Engineer: A lone loop isoleucine lies among helix and strand residues at this site on the cyanobacterial small ribosomal subunit protein bS6. The binder is a nanobody, and both chains are numbered sequentially, without an antibody scheme.

Target: MTVKRLYETMYILRPDLPDQEADAAIAKYQDFLVQQEAEEITIQHRGRRRLAYDIKGHREGIYIQLNYSAIPTTIEALERSMRLADDVIRYMTIKLEPEAVEESAEDIPDAEAPIEEVDTVVE

Starting nanobody: QVQLQESGGGLVQPGGSLRLSCAASGSTSSINSIGWYRQVPGKERELVATIATSGKKVFADSARGRFTISRGNAKNTVYLQMNNLKPEDTAVYYCWSFISSGGDYITWGQGTQVTVSS

Structure prediction before any mutation:
């Protein structure tokens, strides 16, 4: 019964992947989070960007940002999956401040049904 | 094989609403998640929303608060309700499914045009 916390994982795909393979990789990690019971999942495709230096022989990559609520074992499993993948050249996860714990400017809608379509990104 | 059929696109004024539908057929038991991407001309496709077989939903930042995604009774039809549409929402919207049977891959629909202009 571990409390879920907010995380952000940025991962970088090899820039030489065919579009189909890149799309499938993105879908795979999205699906992985779903299967691990993560909540409030959002994805941002940040595009192709140059790297500050070579990573695994590449000078650019496709940046994908995942934001989600999960327990620590989910992050461990996600990162293990990325570490084993040949198409991910880098990944990094940070823990975010717990916004859902207390928000003076936001009255969490107890009477609304926003759970399925969390709007954590309006900002 | 999975086949995807979109419907519901069209021309709408700013502030208006549209509902897109996607019907999946074929080997639908192998679908892990299904949903919507969109493509503005000159840009890469971007996620809009998806829904997994478990009912869990994923949204892009741009879709939050205005769009909702739901599944029909048979779980093989997915709806994207788009409210308070803006010119920036003008794009080709593609139904999309992720399938992990025998390997990870994506199936795309043909796309449906959504145009938001006065």
């Amino acid at each position: 019964m571990t409390v879920k916390r907010l995380y952000e994982t940025m991962y970088i795909l090899r820039p030489d992947l065919p579009d189909q393979e890149a799309d499938a990789a993105i879908a795979k990690y999205q699906d992985f989070l779903v299967q691990q019971e993560a909540e409030e999942i959002t994805i941002q495709h940040r595009g192709r960007r140059r790297l500050a230096y070579d990573i695994k022989g590449h000078r650019e990559g496709i940046y994908i940002q995942l934001n989600y609520s999960a327990i620590p074992t989910t992050i461990e499993a996600l990162e293990r999956s990325m570490r084993l993948a040949d198409d991910v050249i880098r990944y990094m996860t940070i823990k975010l401040e717990p916004e859902a714990v207390e928000e003076s400017a936001e009255d969490i809608p107890d009477a609304e049904a926003p759970i399925e379509e969390v709007d954590t990104v309006v900002e | 094989q999975v086949q995807l059929q979109e419907s519901g696109g069209g021309l709408v004024q700013p502030g208006g609403s549209l509902r897109l539908s996607c019907a999946a057929s074929g080997s639908t038991s192998s679908i892990n998640s299904i949903g919507w991407y969109r493509q503005v001309p000159g840009k890469e496709r971007e996620l809009v929303a998806t829904i997994a077989t478990s009912g869990k939903k994923v949204f892009a930042d741009s879709a939050r608060g205005r769009f909702t995604i739901s599944r029909g009774n048979a779980k093989n039809t997915v709806y994207l309700q788009m409210n308070n549409l803006k010119p920036e929402d003008t794009a080709v919207y593609y139904c999309w499914s992720f399938i992990s049977s025998g390997g990870d891959y994506i199936t795309w629909g043909q796309g449906t045009q959504v145009t938001v202009s006065s």

Analyst: Every structure and outcome here is predicted, and none rests on binding measurements.

Engineer: What does F98Y do in the nanobody's CDR3?

Analyst: F98 has no reliable contacts, since the starting design cannot be placed with confidence. The candidate outperforms it in silico and becomes the incumbent. Y98 rests against the target's helical A27, K28 and D31. Tyrosine keeps the ring and adds a hydroxyl, which may suit this partly charged surface.

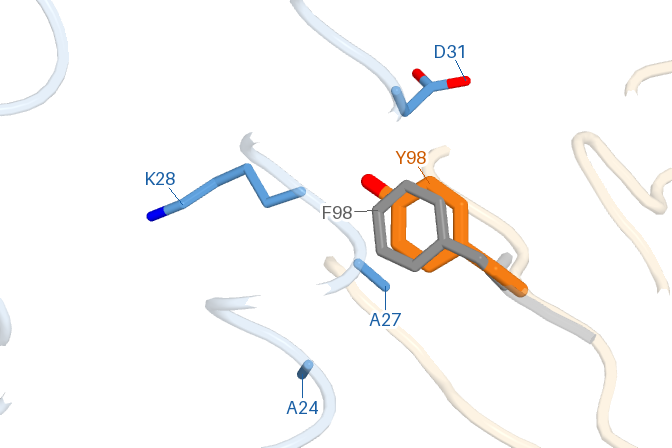
F98Y near the target's A27, K28 and D31, with the old side chain gray, the new one orange and target residues blue. Here and below, any dashes link polar atoms that lie close in one sampled model; the text follows the consensus of the predictions, so the two can differ.

Engineer: And V58T, in CDR2?

Analyst: V58 leans on the target's I41. The mutation underperforms badly in silico, leaving no dependable pose. Threonine is similar in shape but trades a methyl for a hydroxyl, probably a poor partner for isoleucine.

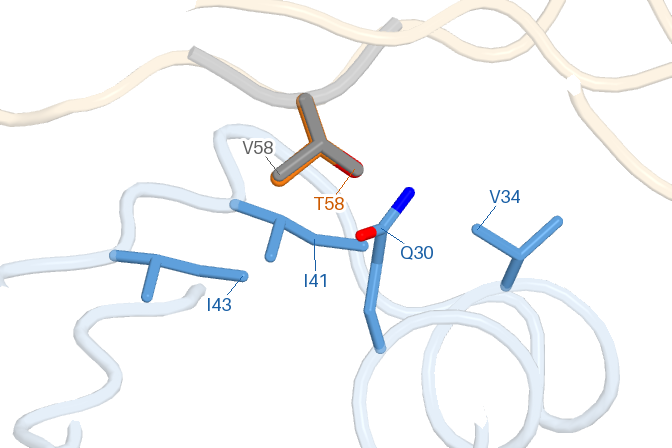
V58T beside the target's Q30, V34, I41 and I43.

Engineer: How about Y98N?

Analyst: The incumbent's Y98 covers target residues A27, K28 and D31. Asparagine underperforms by a wide margin, and the placement becomes uncertain. A short amide presumably cannot replace the ring's broad surface.

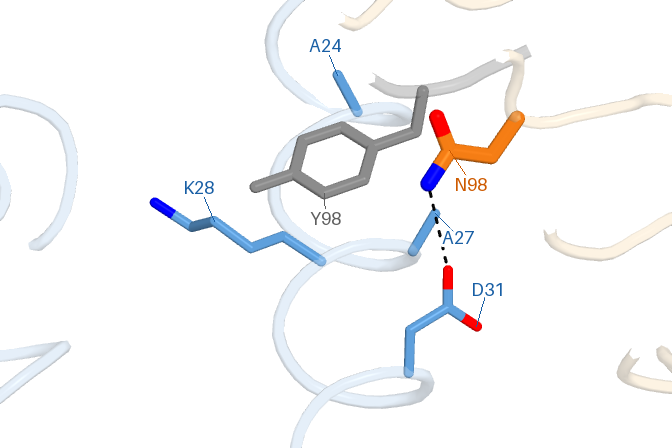
Y98N facing the target's A24, A27, K28 and D31.

Engineer: What about D104P, also in CDR3?

Analyst: D104 lies against the target's K28. Proline outperforms it in silico, so the incumbent now carries F98Y/D104P. P104 contacts the target's A24. Its nonpolar ring may suit that alanine while stiffening the loop.

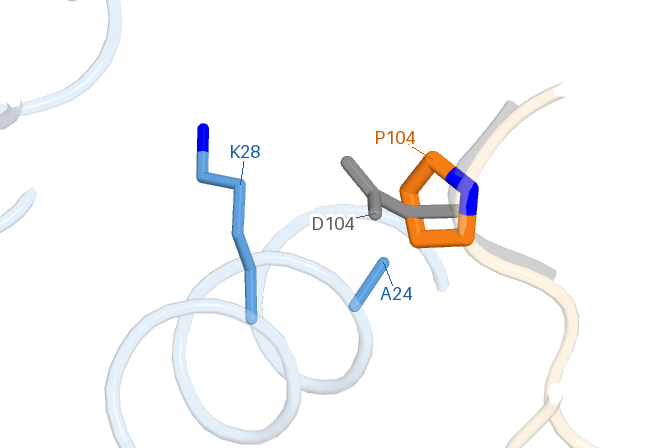
D104P with the target's A24 and K28.

Engineer: Suppose the mutation is Y98R.

Analyst: Y98 now touches the target's A27 and D31. This candidate underperforms heavily, with no trustworthy pose. Arginine could in principle pair with D31, but a flexible, charged chain seems a poor substitute for tyrosine's flat ring.

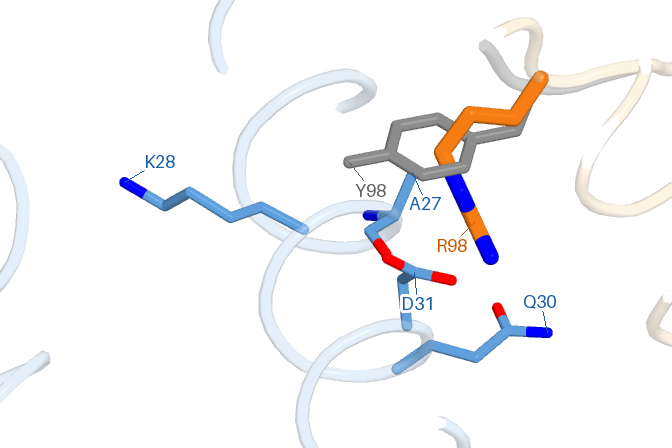
Y98R laid onto the earlier design's pose, near the target's A27, K28, Q30 and D31.

Engineer: How does K56F fare in CDR2?

Analyst: K56 reaches the target's V34, E37 and A38, and hydrogen-bonds to the A38 backbone. Phenylalanine underperforms severely in silico, and the docking is no longer well defined. A rigid, bulky ring may fit poorly along this acidic stretch.

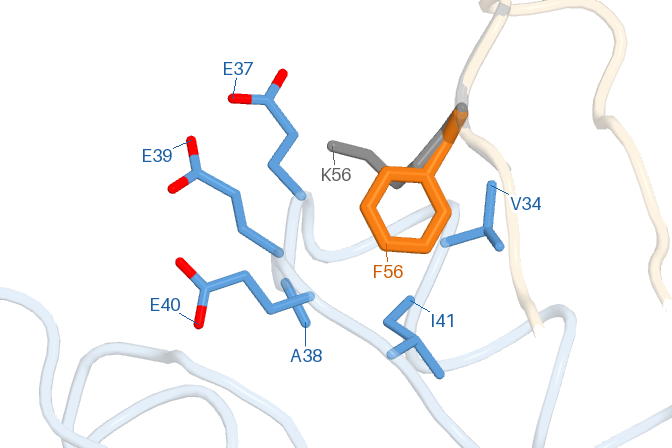
K56F laid onto the earlier design's pose, beside the target's V34, E37, A38 and I41.

Engineer: And W96Y, at the base of CDR3?

Analyst: W96 sits against the target's A27. The candidate greatly underperforms the incumbent. Y96 hydrogen-bonds to the target's Q30 and Y98 gains contact with K28, but the nanobody's K56 loses both its packing and its hydrogen bond with A38. The new bond may come at the cost of the fit elsewhere.

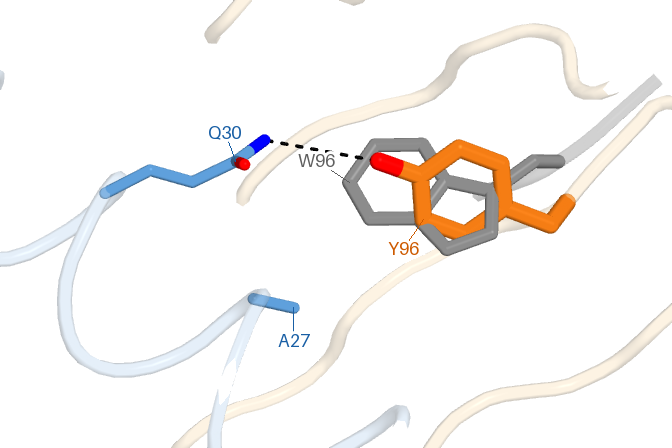
W96Y with the target's A27 and Q30.

Engineer: What happens with I106Y?

Analyst: I106, in CDR3, nestles against the target's D23, A24 and A27. Tyrosine underperforms by a long way, and no convincing pose emerges. Those alanines leave a shallow surface that probably favors a compact aliphatic group over a long ring.

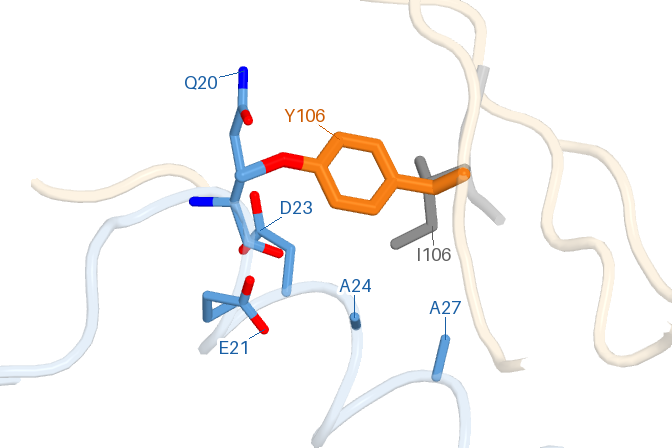
I106Y near the target's D23, A24 and A27.

Engineer: Take K56G/W96T together.

Analyst: K56 contacts the target's V34, E37 and A38, including that backbone hydrogen bond, while W96 meets A27. The pair outperforms the incumbent in silico, and both mutations are carried forward. G56 only grazes V34 and T96 has no persistent contact, but the nanobody's Y98 and P104 both gain contact with K28. Removing bulk may let CDR3 settle against the helix, though neither mutation can be credited separately.

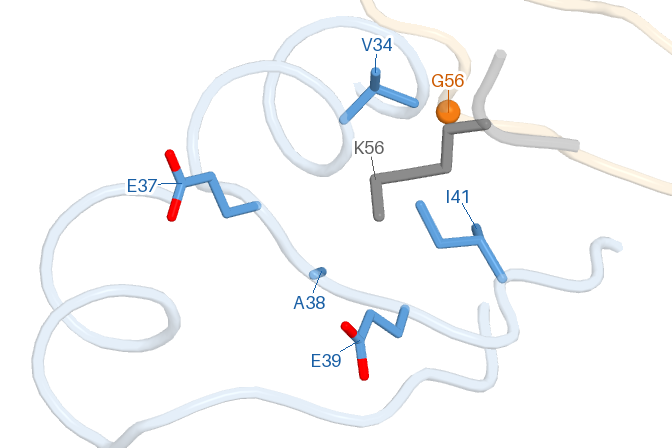
K56G beside the target's V34, E37, A38 and I41.

Engineer: What of T50A/F59Y, both in CDR2?

Analyst: T50 brushes the target's Q30, and F59 makes backbone-to-backbone hydrogen bonds with I41 and I43. In silico, the combination underperforms sharply. A50 still brushes Q30 and Y59 keeps those bonds, so the contacts explain neither the drop nor which mutation causes it.

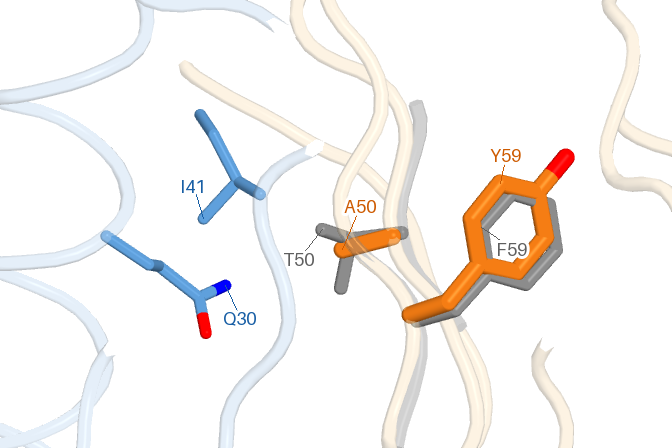
T50A/F59Y with the target's Q30 and I41.

Engineer: And F59H alone?

Analyst: Starting from the same F59 bonds to the target's I41 and I43, histidine underperforms by a large margin. The pose shifts, and H59 only skims I41, T42 and I43. In CDR3, P104 loses the target's K28 and I106 loses A27. Although the bonds belong to the backbone, the phenyl ring may help hold that backbone in position.

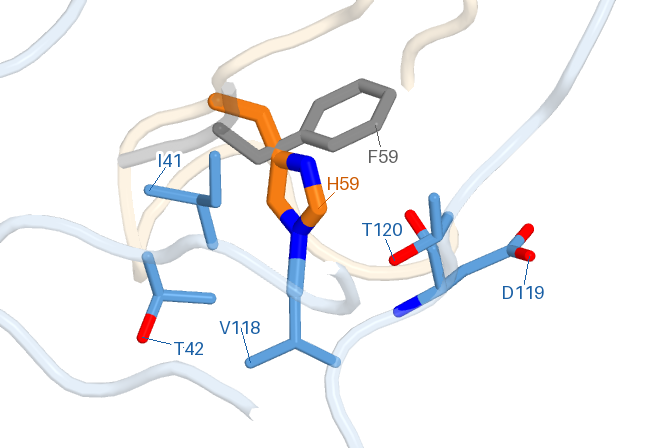
F59H near the target's I41, T42, V118, D119 and T120.

Engineer: What does N32Y do in CDR1?

Analyst: N32 makes only glancing contact with the target's D31 and Q35. The candidate underperforms drastically, and its position on the target is unresolved. There may be too little room for a ring, so a light contact need not mean free space.

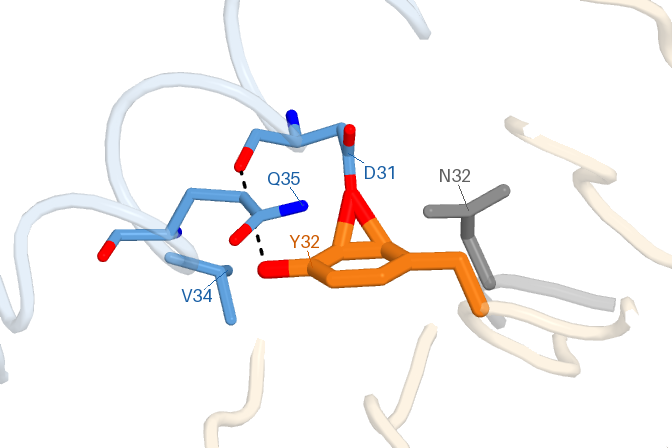
N32Y facing the target's D31, V34 and Q35.

Engineer: How does K57Y/V58I compare?

Analyst: K57 just reaches the target's I41, while V58 fits against Q30, I41 and I43. Together the mutations underperform badly in silico and give no reliable pose. Isoleucine might overfill valine's niche, but the tyrosine could equally be responsible.

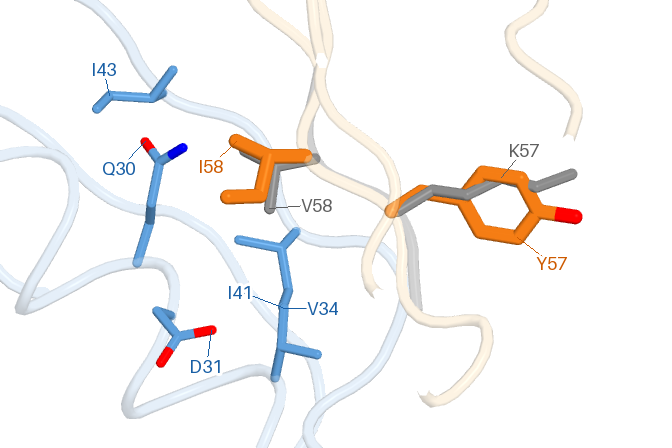
K57Y/V58I laid onto the earlier design's pose, near the target's Q30, V34, I41 and I43.

Engineer: And P104I?

Analyst: P104 rests on the target's K28. Isoleucine underperforms it by far, despite touching both A24 and K28. The contacts do not account for that. Since proline also beats aspartate here, its restraint on the loop may matter more than nonpolar surface.

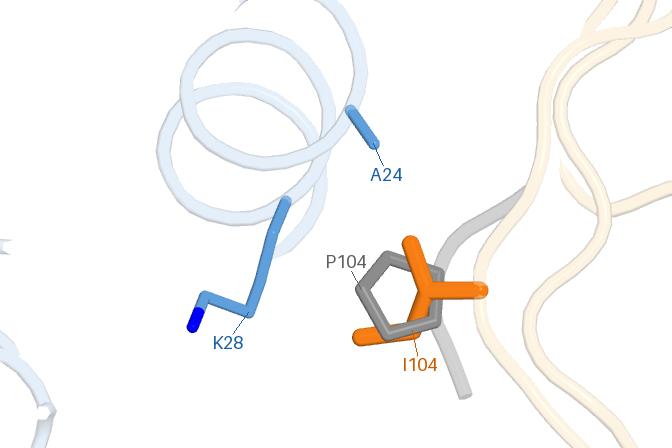
P104I with the target's A24 and K28.

Engineer: What about N32H/Y98M?

Analyst: N32 lightly meets the target's D31 and Q35, and Y98 spans A27, K28 and D31. The pair underperforms heavily in silico, with no credible placement. It puts a ring at 32 and removes the one at 98, both resembling earlier setbacks, but their effects cannot be separated.

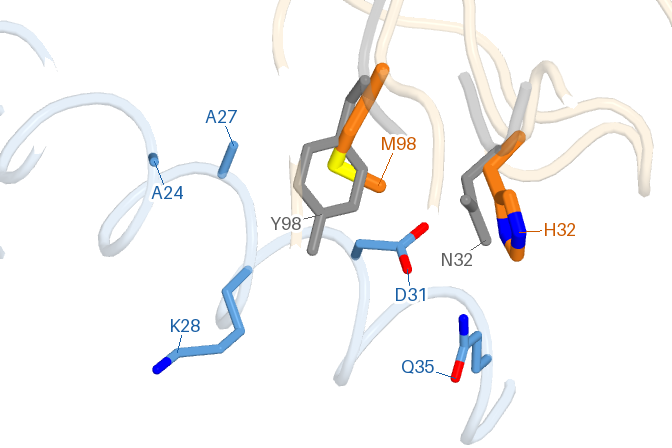
N32H/Y98M near the target's A27, K28, D31 and Q35.

Engineer: Which design is best overall?

Analyst: The incumbent carrying K56G/W96T/F98Y/D104P. It far outperforms the start in silico, and its interface is predicted with confidence.

Final nanobody: QVQLQESGGGLVQPGGSLRLSCAASGSTSSINSIGWYRQVPGKERELVATIATSGGKVFADSARGRFTISRGNAKNTVYLQMNNLKPEDTAVYYCTSYISSGGPYITWGQGTQVTVSS

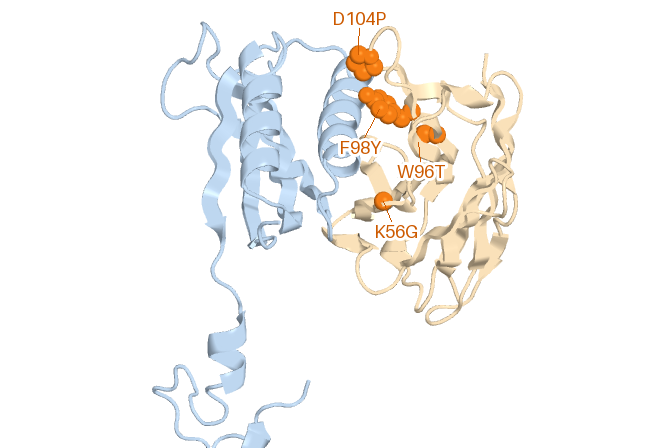
The whole final complex, with the target pale blue, the binder pale orange and side chains that differ from the start as orange spheres.

Engineer: So what does this target want from a binder?

Analyst: The predictions favor two anchors. On the target's helix, CDR3 supplies a tyrosine at 98 over A27, K28 and D31, a loop-restraining proline at 104 against K28, and a compact isoleucine at 106 against D23, A24 and A27.

At the neighboring loop and strand, a small nonpolar valine at binder position 58 meets the target's Q30, I41 and I43. The backbone of the nanobody's F59 bonds to I41 and I43, with phenylalanine the preferred side chain. From the framework, D61 adds a backbone bond to I43 and R64 leans on T42, though neither is varied.

Small residues at binder positions 56 and 96 are favored as a pair. The predictions argue against replacing tyrosine 98 or proline 104, against threonine at 58 or histidine at 59, and against aromatic rings at 32, 56 or 106.